The target is an addiction module antitoxin from the Bacteroidota/Chlorobiota group.

Target sequence: MSYTVIIVKSAKKQIIKLPAFAIKEIFKKLIELETTPFPHGYKKLSGFENLYRVRVGQYRIIYYVDNNILIITVVKIGHRKDVYRL

Starting nanobody sequence: QVQLQESGGGLVQPGGSLRLSCAASGFTVGDSVASWVRQAPGEGREWVSTISRGFSPRYYADSVKGRFTIARDNVKNTLYLLMDSLKSDDTAVYYCARLSQDYDARIYWGQGTQVTVSS

Folding the sequences together gives this model.
């Protein structure tokens, strides 16, 4: 079973600001999410329906999962210190 | 139609060389991040190499460092994997994965090209 990962415009802008090593590691994780939407170390974010995060070194990927249409929507990517700010 | 098409695989003797290509059509890829991933029969997918955007460095799995080179031709919208000093352990189907530059970017995959290294 395979999901389609979509990266919203604001998250794409966040990716391009990251160091090249972080971009490489984040892309590897995005590839993993297409077949393993809940990889080891994922966390469901409380207070939100189907919103999750995964760790990539010092960075976090915040994503929404729709199991009915097999789409993962990446809504935020950032350093662990900043990614949870509203 | 949006698609990625890998080519350049084949049968080669140990120590030989191949150049894989991954051409994109129907969407904008440019210098967005892209990777090569391989899968041997009965194995999981193995990351091989990544090229990041701009002047970013190129990254390789330890198993291919010094033998493989990832490259990109933005005019032809094509990603390459130059493989030298091939070993039997390199036998796999090779896939490219590329991030589109379109609004709400997506990861696109090719259908794969078979590389077989045998004596």
């Amino acid at each position: 079973m395979s999901y389609t990962v979509i990266i919203v415009k604001s998250a794409k802008k966040q990716i391009i600001k990251l160091p090249a090593f972080a971009i490489k590691e984040i892309f590897k994780k995005l590839i993993e999410l297409e077949t393993t939407p809940f990889p080891h170390g994922y966390k469901k974010l409380s207070g939100f329906e189907n919103l999750y995060r995964v760790r990539v070194g010092q960075y976090r990927i915040i994503y929404y999962v729709d199991n009915n249409i097999l789409i993962i929507t990446v809504v935020k990517i950032g350093h662990r210190k900043d990614v949870y700010r509203l | 139609q949006v698609q990625l098409q890998e080519s350049g695989g084949g049968l080669v003797q140990p120590g030989g060389s191949l150049r894989l290509s991954c051409a994109a059509s129907g969407f904008t890829v440019g210098d967005s991040v892209a990777s090569w991933v391989r899968q041997a029969p009965g194995e999981g997918r193995e990351w091989v190499s990544t090229i990041s955007r701009g002047f970013s460095p190129r990254y390789y799995a330890d198993s291919v460092k010094g033998r493989f080179t990832i490259a990109r031709d933005n005019v032809k919208n094509t990603l390459y994997l130059l493989m030298d000093s091939l070993k039997s352990d390199d036998t796999a189907v090779y896939y490219c994965a590329r991030l589109s530059q379109d609004y709400d970017a997506r990861i696109y995959w090719g259908q794969g090209t078979q590389v077989t290294v045998s004596s």

All structures, and the effect of each sequence change, come from computed predictions rather than measurements.

Q101R, in the binder's CDR3 loop (numbering runs sequentially along each chain), is a probable large impairment. The glutamine's backbone hydrogen-bonds to target K12, whereas the arginine mutant cannot be placed reliably on the target. A positive charge beside that lysine may be unwelcome. The starting sequence remains the working design.

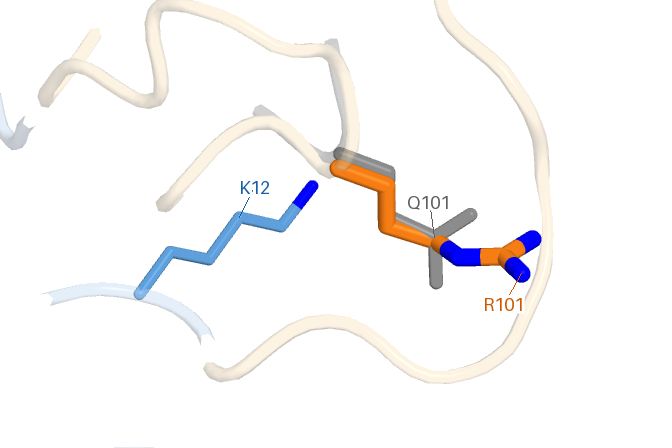
Q101R beside target K12, with the old side chain in gray, the new one in orange and the target in blue. These views use one predicted model apiece and draw its polar contacts as dashes; the text follows the consensus of the predictions, so the two can differ.

Swapping in A105K, also in CDR3, is expected to leave a far weaker binder. A105 makes a backbone-to-backbone hydrogen bond with I7 in a target strand and rests against target K12. With lysine, no dependable binding arrangement emerges. Backbones paired this closely probably leave little room for a long, charged side chain.

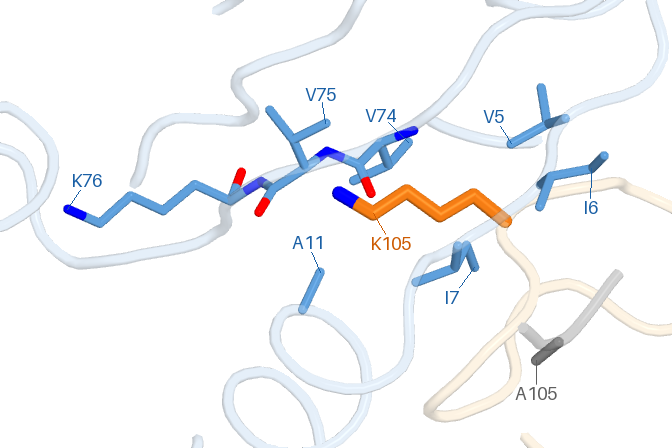
A105K laid onto the earlier design's pose, among target residues including V5, I6, I7 and A11.

With R53I in CDR2 and R98L and Q101D in CDR3, predicted binding falls. Beforehand, R53 lies against target I16, R98 grazes target F27, and Q101 bonds through its backbone to target K12. The mutant's position on the target is uncertain, and the loss cannot be assigned to any one replacement.

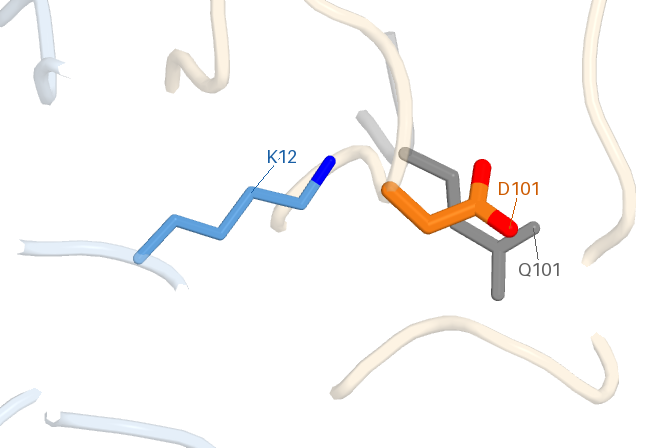
Q101D near target K12.

The mutant combining S35W in CDR1 with A97S and R106S in CDR3 is predicted to bind much less strongly than the working design. S35 sits against target F27, A97 brushes target F27 and I31, and R106 just reaches target T4 and V5. No trustworthy complex is obtained afterward. Tryptophan could crowd the target helix, though this mutant does not isolate its effect.

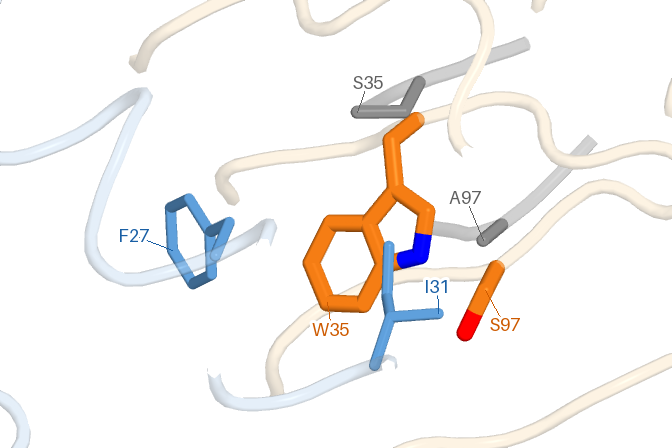
S35W and A97S with target F27 and I31.

S35Y on its own is a probable severe impairment. The serine fits against target F27, while the tyrosine mutant has no well-defined placement. Here a single replacement is responsible, which strengthens the inference that position 35 must stay small to make room for the target's aromatic ring.

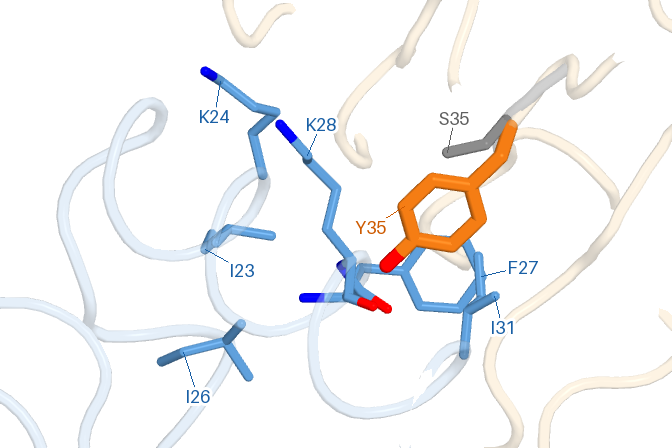
S35Y laid onto the earlier design's pose, near target residues including I23, K24, F27 and I31.

Introducing F55D in CDR2 is expected to make a far stronger binder. Neither phenylalanine nor aspartate holds a consistent contact with the target, although binder A105 now packs against target I7. The local contacts do not explain the gain. One possibility is that a negative charge suits this lysine-rich target at a distance. This mutant becomes the working design.

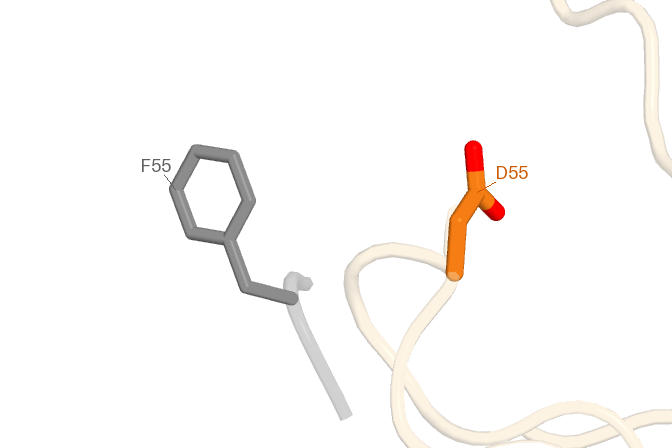
F55D, with the old binder laid onto the new pose and no target residue close enough to draw.

With I107R in CDR3, modelled binding falls sharply. The isoleucine nestles against F27, L30, I31 and E34, a largely hydrophobic face of a target helix. The arginine mutant settles into no convincing orientation. Although target E34 offers a potential charge partner, burying arginine among the nonpolar residues probably costs too much.

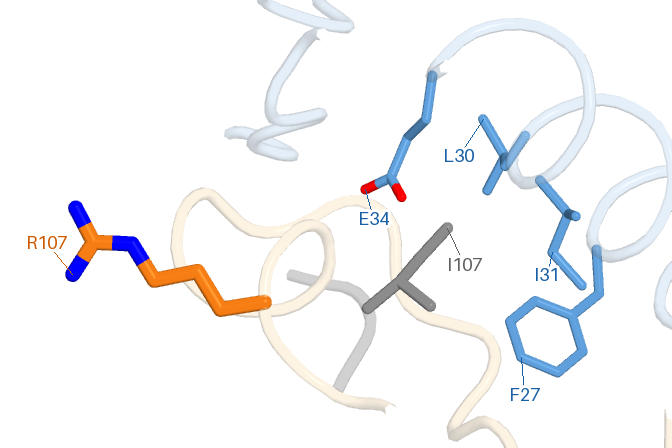
I107R laid onto the earlier design's pose, with target F27, L30, I31 and E34.

The Q101L mutant is predicted to bind more strongly than the working design. At this stage the glutamine only skims target K12, whereas leucine packs against target K12, I15 and I16. A nonpolar side chain plausibly suits the isoleucines and the hydrocarbon stem of the lysine. That reading also fits the poor results with arginine and, less directly, aspartate here. Q101L is carried forward alongside F55D.

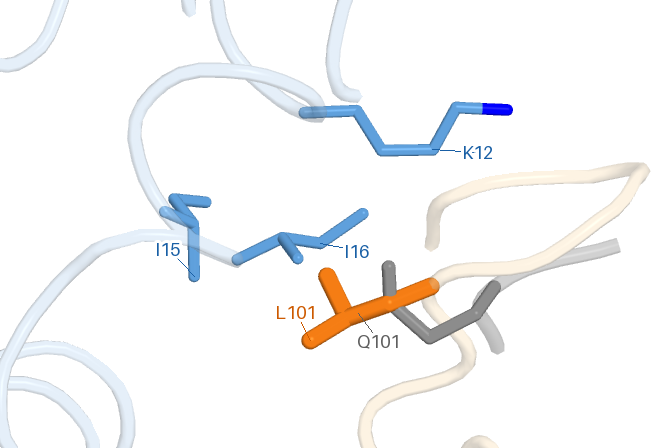
Q101L with target K12, I15 and I16.

Y103R, further along CDR3, is a probable wash. The tyrosine has only a glancing contact with target K12, and the arginine hydrogen-bonds to that residue through its backbone. Such a bond needs no particular side chain, which may explain the tolerance. The working design keeps Y103.

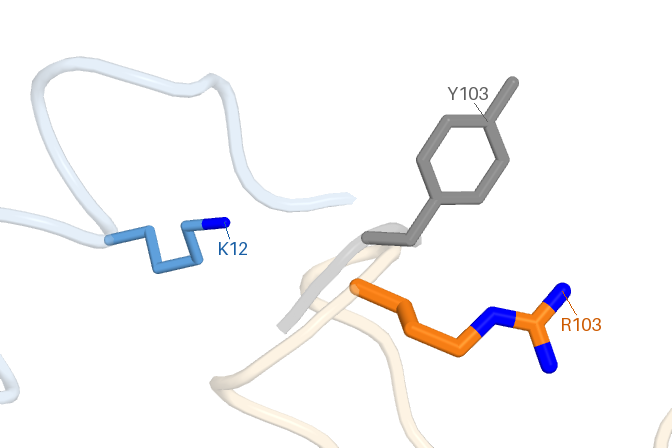
Y103R beside target K12.

Swapping in S35F, Y59E and A97L together is expected to weaken binding greatly. S35 and A97 both lie against target F27. Y59, in CDR2, covers target A20, F21 and K24 and hydrogen-bonds to the backbone of F21. The mutant yields no reliable bound structure. Crowding at position 35 would echo S35Y, but losing the tyrosine or enlarging residue 97 could also contribute.

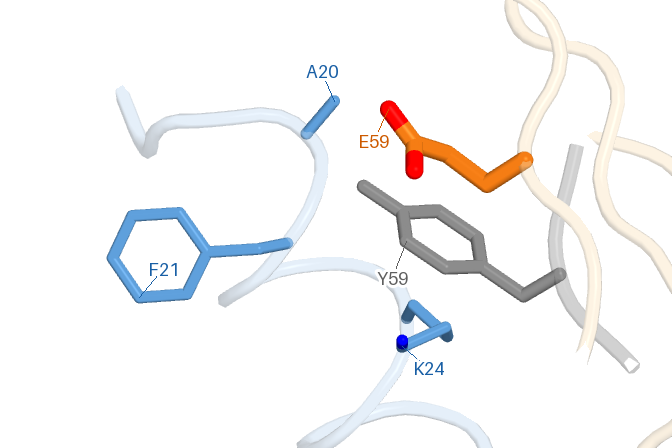
Y59E with target A20, F21 and K24.

With A34M in CDR1 and R53T and S56G in CDR2, predicted binding rises. Residue 34 only brushes target F27 in either form, and residue 56 has no lasting contact before or after. Threonine gives up the packing and the hydrogen bond that R53 makes with target I16. Elsewhere, binder framework residue R45 gains contact with target T35, and binder V33 loses contact with target I23. These shifts do not account for the improvement, and no single replacement can take the credit. All three enter the working design.

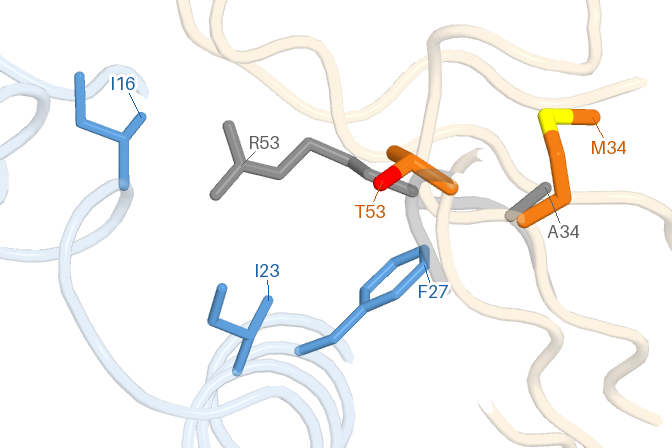
R53T and A34M with target I16, I23 and F27.

The L99M mutant, altered in CDR3, is computed to bind less strongly than the working design. Both side chains pack against target F27, so the contacts show no clear cause. Branched leucine may fill the space better than the more flexible methionine. L99 stays.

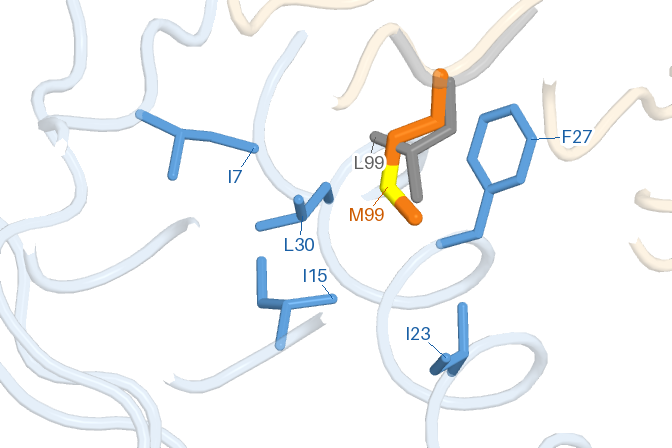
L99M among target I7, I15, I23, F27 and L30.

A105P is a probable major impairment. Alanine pairs its backbone with that of target I7 and packs against target I7 and K12, while the proline mutant cannot be positioned with any certainty. Proline lacks an amide hydrogen and restricts backbone shape, and either property could disrupt the pairing with the strand.

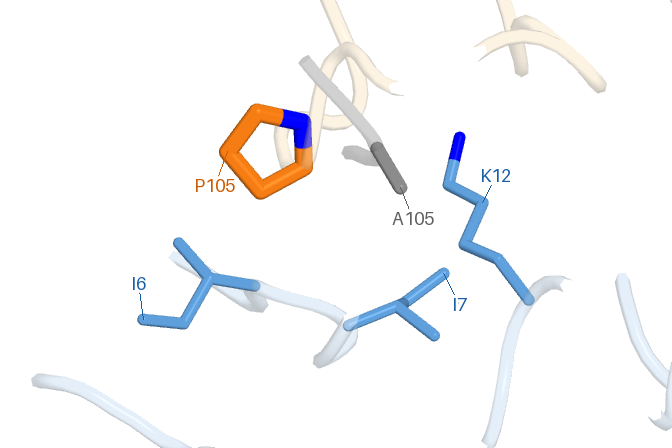
A105P with target I6, I7 and K12.

Introducing T53R, Y103G and R106G is expected to leave an about equally good binder. The restored R53 hydrogen-bonds to the backbone of target I16, and residue 103 goes from grazing target K12 to bonding with it through the backbone. Residue 106 trades packing against target I6 for a backbone pairing with target V5. Binder V33 regains target I23, and binder R45 forms a salt bridge with target E34. Against this, binder A105 loses its bond and packing with target I7, and binder D102 loses its backbone bond to target K12. The gains and losses may cancel, and the working design is unchanged.

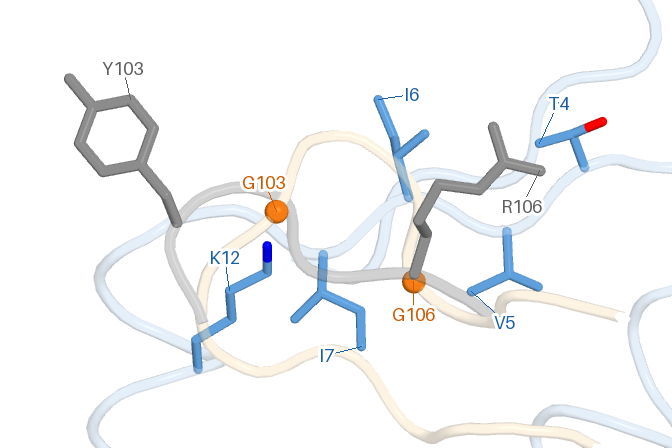
R106G and Y103G with target T4, V5, I6, I7 and K12.

With I107F in place, predicted binding drops steeply. Isoleucine fits against target F27, L30, I31 and E34, but the phenylalanine mutant has no credible placement. Taken with I107R, this suggests that the site selects for size and shape as well as for a nonpolar surface.

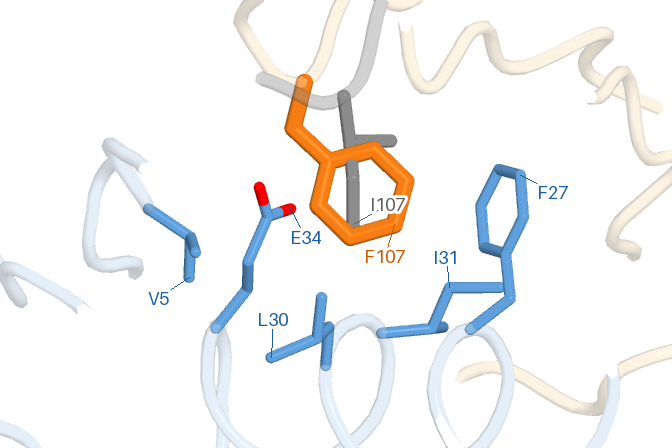
I107F with target V5, F27, L30, I31 and E34.

The R106Y mutant is modelled as binding far less strongly than the working design. Arginine lies against target I6, and tyrosine reaches both I6 and T4. Binder R45 gains a salt bridge to target E34, while binder A97 loses its packing against target F27. The contacts do not explain so large a fall, a reminder that touching more of the target need not help.

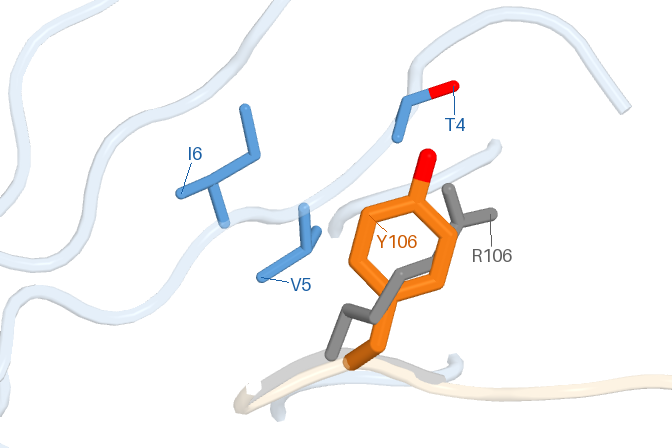
R106Y with target T4, V5 and I6.

A105E is a probable large impairment. Glutamate keeps the backbone bond with target I7 but packs against target I6 in place of I7 and K12. Contacts shift along the loop: binder L101 loses target K12 and I15, and backbone bonding to target K12 passes from binder D102 to S100 and D104. A salt bridge also appears between binder R45 and target E34. Since lysine fares badly here too, size is a likelier problem than the sign of the charge. A105 is retained.

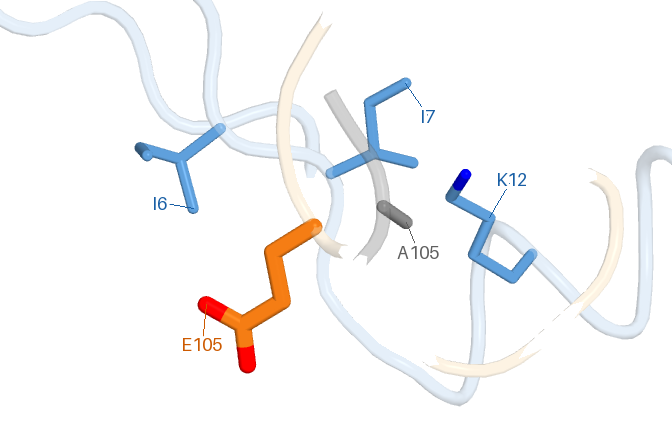
A105E with target I6, I7 and K12.

The best design overall carries A34M, R53T, F55D, S56G and Q101L. It is predicted to bind far better than the starting nanobody, and its interface is modelled with confidence.

Final sequence: QVQLQESGGGLVQPGGSLRLSCAASGFTVGDSVMSWVRQAPGEGREWVSTISTGDGPRYYADSVKGRFTIARDNVKNTLYLLMDSLKSDDTAVYYCARLSLDYDARIYWGQGTQVTVSS

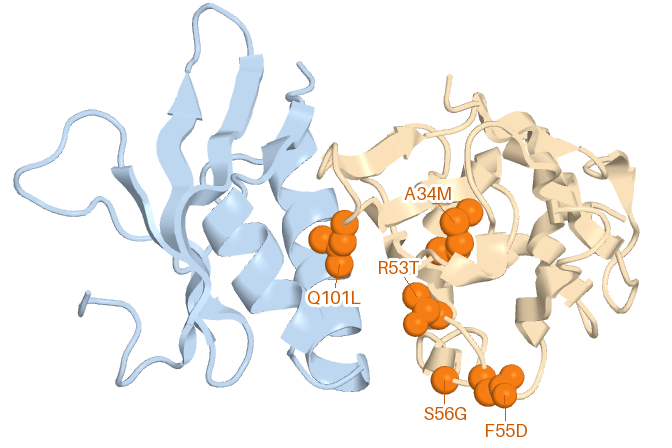
The whole final complex, with the target in pale blue, the binder in pale orange and the side chains that differ from the start as orange spheres.

The predictions favor a binder that fits closely around target F27 and its helix. Binder V33, S35, A97, L99 and I107 all meet that ring. Single replacements support a small side chain at 35, leucine over methionine at 99, and isoleucine over arginine or phenylalanine at 107. Aromatic binder residues flank this core: Y59 on target A20, F21 and K24, W47 on target K24 and K28, and W109 on target I31 and E34. Their importance is inferred from contacts, since none is replaced alone.

Along the rest of CDR3, the predictions favor nonpolar leucine at 101, facing target K12, I15 and I16, and a small alanine at 105, whose backbone pairs with target I7. Binder position 103 appears tolerant. In CDR2, aspartate is strongly preferred to phenylalanine at 55, despite having no stable contact with the target.

The binder replacements to avoid, on these predictions, are bulky rings at 35, 106 and 107, arginine at 101 or 107, and proline or a long charged side chain at 105.